Mutations in a minibinder against a Fic family protein

Our target is a Fic family protein from Bacillota, with this sequence: MRESLSLGACSKNVKESINEIIQQNVESVDAAIRLCLYCMRTQIFNDGNKRAAVIFANLYLISQGGGLIIIPEKEIPEFKRLLVAYCEKQIDEEIIAFMKMKCWKKL

Our starting minibinder has this sequence: MSIEEMMELLEEFDKNPPKSEKEAEIIYNAIKKMMGGKESDKWKQIALKIFIFLLYKFAVNGKSEFPENLN

Predicted starting complex, target first:
């Protein structure tokens, strides 16, 4: 990625990890959420990493017809708490359930 | 869409975020064409339109660490 969103996703290892997540998750929403969390935890984007992660996950999810992920303003404090816990413990069960329940717009 | 296409779109959004409804509509139509959607893909098109116009609102109303304007 050239300069503004400087995607470490240009690296071979990151592209392989993204492809793995896509291949290992049958449901597109599961893949999209895990892509979002992977990008946030690994900080593969320079500035606006959380914004870029959400945009990237949504482009994927929309392309698969799975709807979209929107973090409602009122849910952002809880999302941030769960994100910190995910990043510290790398246990994703709670944040994935939260995102499916509160953030996923299945159109 | 391939990963490469998604990365190109991210770069484009960063360089030239939509700053008007007209620009948002142009971007929406371009991405819709890239996705190659069939008529049975109306939900995909609706989701894309919602997403692109939320990005427009984000750009117009300022930026945050989280995309609150995607609500």
């Amino acid at each position: 990625m050239r300069e503004s969103l400087s995607l470490g996703a240009c690296s071979k290892n990151v592209k392989e990890s993204i492809n793995e997540i896509i291949q290992q998750n049958v449901e597109s929403v599961d893949a999209a959420i895990r892509l979002c969390l992977y990008c946030m935890r690994t900080q593969i984007f320079n500035d606006g990493n959380k914004r870029a992660a959400v945009i990237f996950a949504n482009l994927y999810l929309i392309s698969q017809g799975g709807g979209l992920i929107i973090i409602p303003e009122k849910e952002i404090p809880e999302f941030k708490r769960l994100l910190v816990a995910y990043c510290e413990k790398q246990i994703d069960e709670e944040i994935i359930a939260f995102m499916k329940m509160k953030c996923w717009k299945k159109l | 869409m391939s990963i490469e296409e998604m990365m190109e779109l991210l770069e484009e959004f960063d360089k030239n975020p939509p700053k008007s409804e007209k620009e948002a509509e142009i971007i929406y139509n371009a991405i819709k064409k890239m996705m190659g959607g069939k008529e049975s893909d109306k939900w995909k098109q609706i989701a894309l339109k919602i997403f692109i116009f939320l990005l427009y609102k984000f750009a117009v109303n300022g930026k945050s660490e989280f995309p609150e304007n995607l609500n």

Every structure and outcome here is computed rather than measured, with each effect coming from a comparison of predicted interfaces.

Mutant 1. The way I see it, A47L/F66W is a predicted loss for binding. In the starting binder, A47 on helix 3 rests against target I62, and F66, in the loop after that helix, lies against target K50, I76 and F79. With both enlarged, the binder cannot be placed reliably on the target. Crowding is plausible, but this pair cannot tell us which mutation is responsible. The start remains the running best.

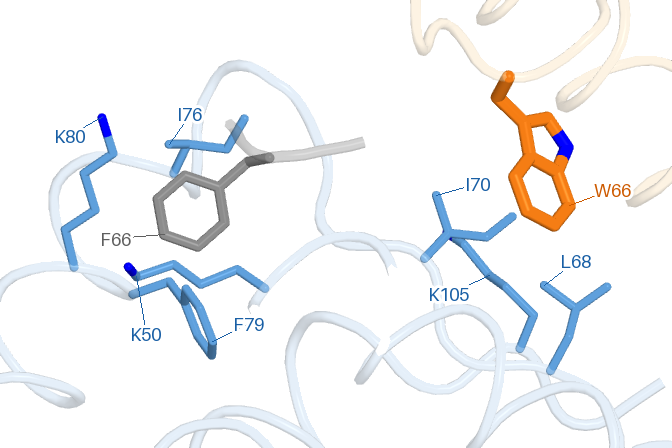
F66W, laid onto the earlier design's pose, with the old side chain in gray, the new one in orange, and target residues including K50, I76 and F79 in blue. These views use one predicted model apiece and draw its polar contacts as dashes; some don't hold up in repeat predictions, and the text doesn't count them.

Mutant 2. If you make E68G in this binder, predicted binding goes up. The binder's loop residue E68 has no consistent partner, and the glycine only grazes target I71, while binder L10 loses contact with target F56. These contacts don't explain the gain, though glycine may let the loop bend more comfortably. We carry E68G forward.

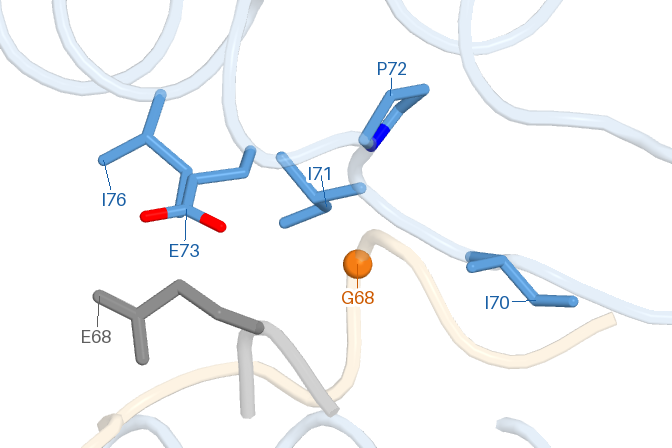
E68G beside target I70, I71, P72 and E73.

Mutant 3. The likely effect of D14A/F51I is that binding gets much weaker. In the running best, D14 on helix 1 touches target L5, and F51 on helix 3 sits among target I55, N58, I62 and L68. The mutant has no dependable bound arrangement. Losing that well-surrounded ring could leave a hollow, but the aspartate goes at the same time, so I can't separate them. We keep neither mutation.

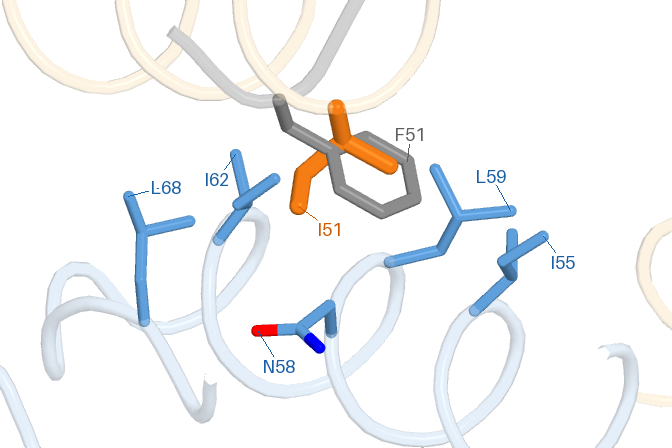
F51I among target I55, N58, I62 and L68.

Mutant 4. Modeling suggests that, with L10F, the binder loses affinity for the target. L10 on binder helix 1 meets target F45, A52 and I55. Phenylalanine keeps those neighbors and adds target L7. Elsewhere, binder I3 reaches target N19, and binder E65 and P67 engage target R51. Added contacts hardly explain a loss, so my inference is that the ring is too bulky here. The running best stands.

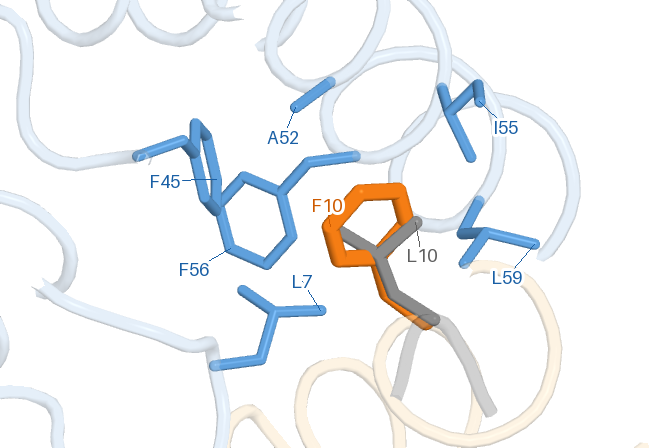
L10F with target L7, F45, A52 and I55.

Mutant 5. As I read the prediction, A47L alone is a large loss for binding. The small methyl group of binder A47 fits against target I62 and L68, and with leucine there, no convincing complex emerges. Helix 3 probably lies too close to the target to accept a longer side chain. This mutation could also account for the first mutant's result, although that binder lacks E68G. We stay with alanine.

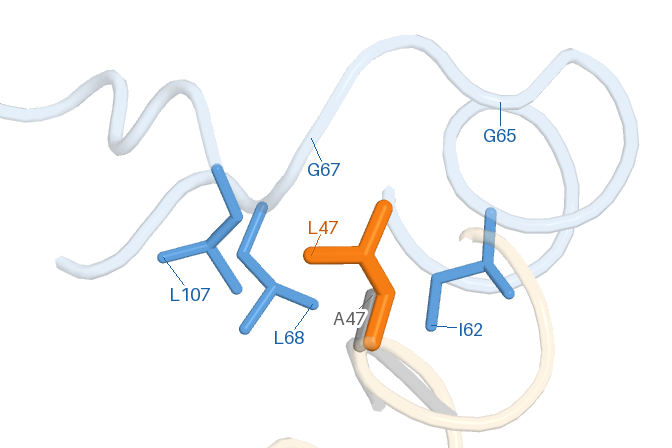
A47L facing target I62, G65, G67 and L68.

Mutant 6. Make F66V in this binder, and predicted binding goes down. In the model of the running best, the binder's F66 leans on target V54, whereas valine finds no lasting contact. Both are hydrophobic, but the shorter side chain seems unable to span the distance from loop to target. F66 stays.

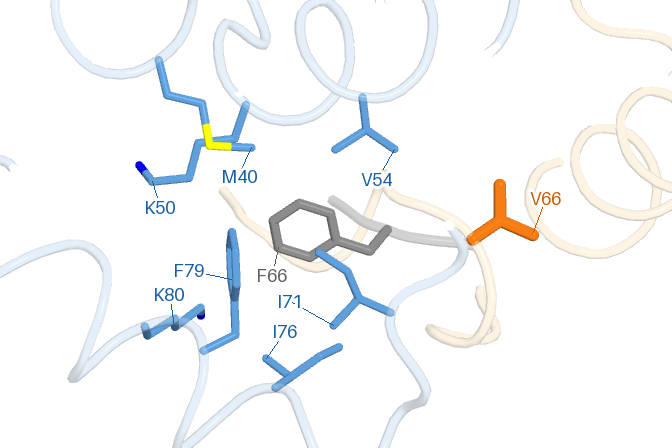
F66V near target K50, V54, I76 and F79.

Mutant 7. The expected effect of F51H is much weaker binding. Histidine puts a smaller, more polar ring where binder F51 meets target I55, N58, I62 and L68, and the binder's placement becomes uncertain. This mostly greasy patch appears to prefer a large nonpolar ring, which also fits the D14A/F51I result. We keep the phenylalanine.

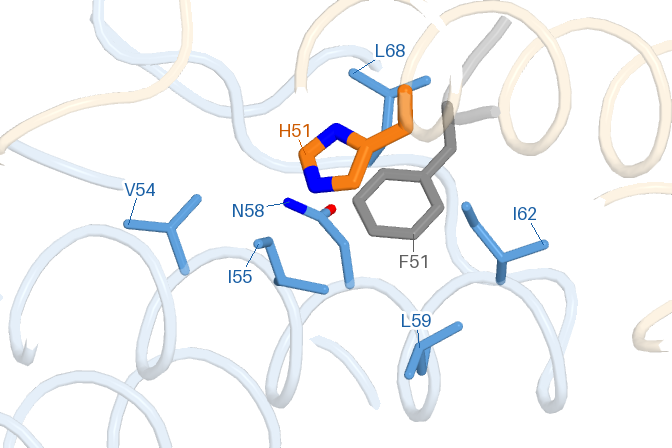
F51H surrounded by target I55, N58, I62 and L68.

Mutant 8. Modeling suggests that E11L/L55P costs the binder a great deal of affinity. Beforehand, E11 on binder helix 1 touches target S6, and binder L55 on helix 3 touches target I55. Afterward, there is no trustworthy complex to inspect. Proline lacks the backbone hydrogen that a helix relies on, so it may distort helix 3, but losing the glutamate could matter too. Neither mutation is carried forward.

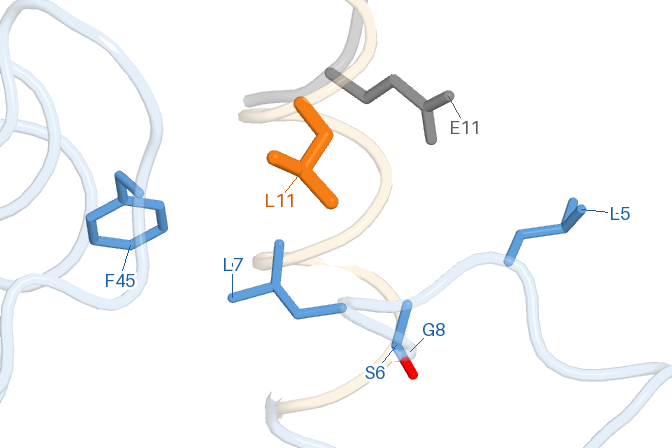
E11L alongside target L5, S6, L7 and F45.

Mutant 9. To my eye, F58E is a large predicted gain for binding. F58 on binder helix 3 lies against target R51, and glutamate turns that contact into a salt bridge. The positively charged arginine seems better served by an opposite charge than by a ring. Binder E4 also reaches target K15, binder P67 meets target R51, and binder N71 gains a backbone hydrogen bond to target K80. F58E joins E68G in the running best.

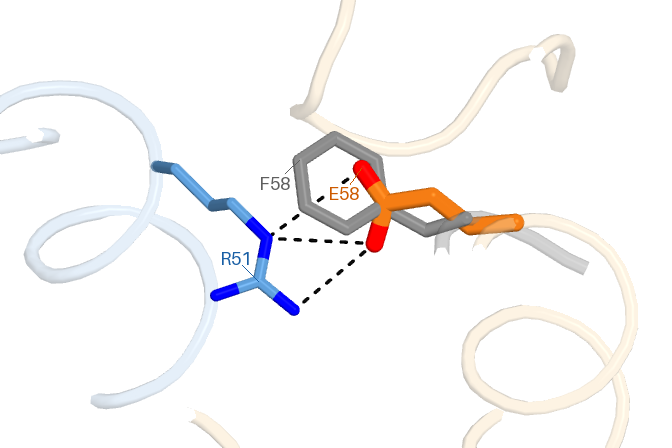
F58E opposite target R51.

Mutant 10. If you make M6V, computed binding goes down sharply. M6 on binder helix 1 stretches across target F56, L59 and Y60, and valine falls short of the tyrosine. Binder M1 and L9 also come away from target L59, and binder N71 loses its hydrogen bond to target K80. I suspect that long, flexible methionine fills this surface in a way that short, branched valine cannot. We retain M6.

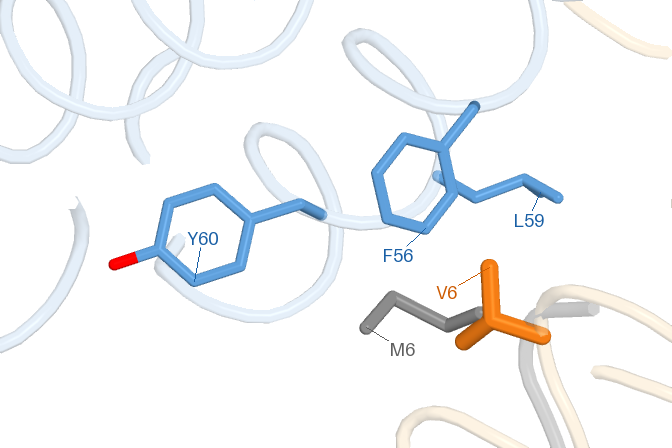
M6V next to target F56, L59 and Y60.

Mutant 11. The likely effect of L10F, now with F58E present, is that binding gets much weaker. The ring touches target F45, A52 and I55, just as leucine does. Along helix 1, however, binder M1 and L9 lose target L59, and binder M7 loses target C10. Perhaps the extra bulk nudges the helix away. Phenylalanine fares worse in both backgrounds, and the running best is unchanged.

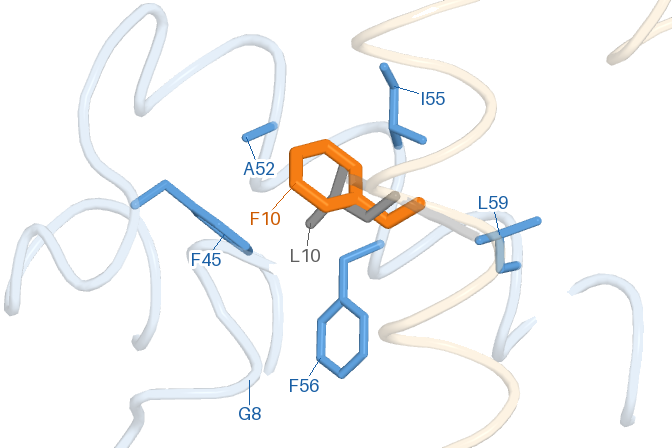
L10F amid target F45, A52, I55 and L59.

Mutant 12. Modeling suggests that, with E11R, the binder loses affinity. In the running best, E11 on helix 1 lies along the target's loop residues S6 and L7. Arginine settles on no partner, and farther away, binder L70 loses its backbone hydrogen bond to target K80. Either the greater length or the reversed charge may suit this target loop poorly. E11 remains.

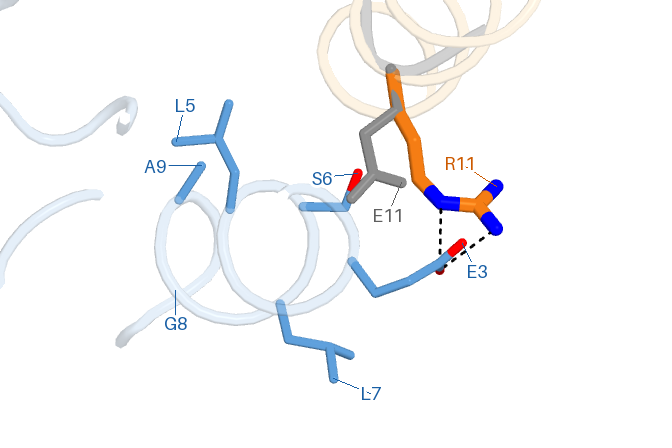
E11R by target L5, S6, L7 and G8.

Mutant 13. The way I see it, L70E is a loss for predicted binding. The binder's loop residue L70 nestles among target K50, I71, I76 and F79, with a backbone hydrogen bond to target K80. Glutamate gives up all of this, binder N71 loses its own bond to that lysine, and binder K63 ends up near the like-charged target R51. Despite the nearby lysines, this spot apparently prefers a hydrophobic side chain. We keep leucine.

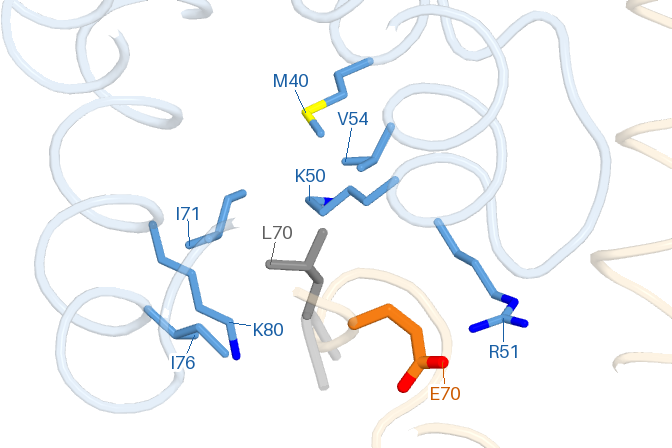
L70E with target K50, I71, I76 and K80.

Mutant 14. Put L10A into this binder, and predicted binding goes up. Alanine keeps target F45 and I55 and trades target A52 for F56. Binder I3 gains target I22, F56 and Y60, although binder M1 and L9 lose target L59, and binder M7 loses target C10. Those same losses accompany L10F in mutant 11, so they cannot decide the outcome alone. I infer that space is tight and a smaller side chain lets helix 1 seat better. L10A enters the running best.

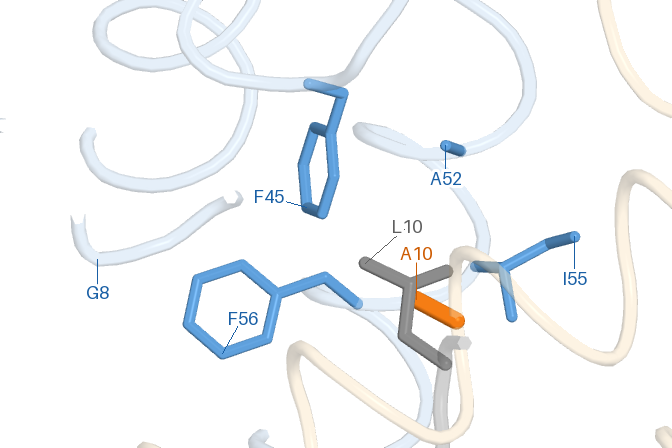
L10A facing target F45, A52, I55 and F56.

Mutant 15. The likely effect of F13L/G37F is that binding gets stronger. On binder helix 1, leucine preserves the contact that F13 makes with target I55. In the loop after helix 2, binder G37 has no regular partner, while phenylalanine reaches target I62 and S63. Elsewhere, binder L9 regains target L59 and binder F66 gains target I71, while binder M35, F51 and L70 lose target I62, L59 and K50, respectively. The new ring is a tempting explanation, but neither mutation is tested alone. We carry both forward.

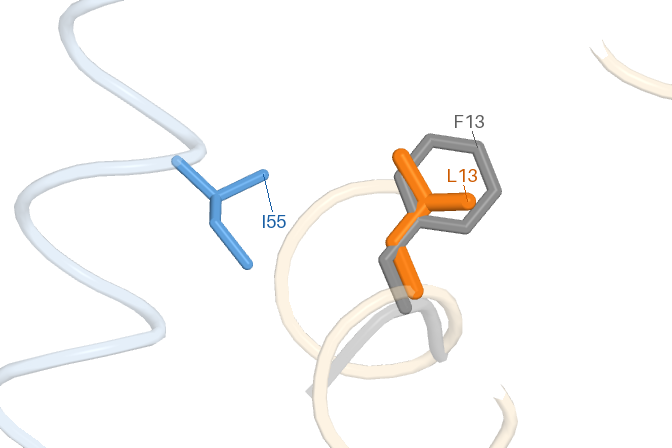
F13L beside target I55.

Mutant 16. Modeling suggests that, with F66I, the binder retains about the same affinity. In the running best, F66 contacts target M40, K50, I71, I76 and F79. Isoleucine rests on target V54 instead and keeps the backbone hydrogen bond to target R51, while binder E11 picks up target L5 and N46. Isoleucine may have just the reach that valine lacks, although their backgrounds differ. The running best keeps F66.

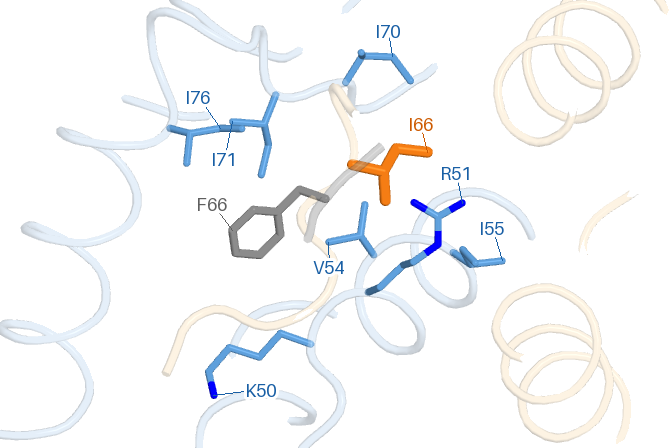
F66I near target K50, R51, V54 and I71.

The best design overall is mutant 15, which carries L10A/F13L/G37F/F58E/E68G. Its interface is modeled with confidence, and it is predicted to bind far better than the start. Here is its sequence: MSIEEMMELAEELDKNPPKSEKEAEIIYNAIKKMMGFKESDKWKQIALKIFIFLLYKEAVNGKSEFPGNLN

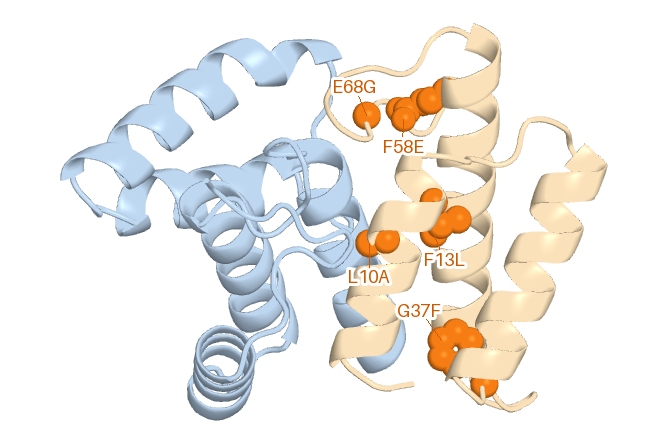
The whole final complex, with the target in pale blue, the binder in pale orange, and the side chains that differ from the start as orange spheres.

So what does this target want? The predictions favor a hydrophobic core against the target helix that bears I55, F56, L59 and I62. On the binder, that means a long methionine at position 6 and a nonpolar aromatic ring at 51, with small alanines at 10 and 47, where room seems limited. Leucine at 13 and phenylalanine at 37 are favored as a pair.

Around that core, the predictions favor well-placed acids. Binder E58 forms a salt bridge with target R51, as does binder D14 in the final model, though D14 is never tested alone. Binder E11 hydrogen-bonds to target N46. In the binder's last loop, the preference is for glycine at 68 and sizable hydrophobic side chains on either side: phenylalanine or isoleucine at 66, and leucine at 70.

The predictions argue against added bulk at binder positions 10 and 47, valine at 6 or 66, histidine at 51, arginine at 11 and glutamate at 70. Proline within helix 3 is also suspect, although that evidence comes only from a double mutant.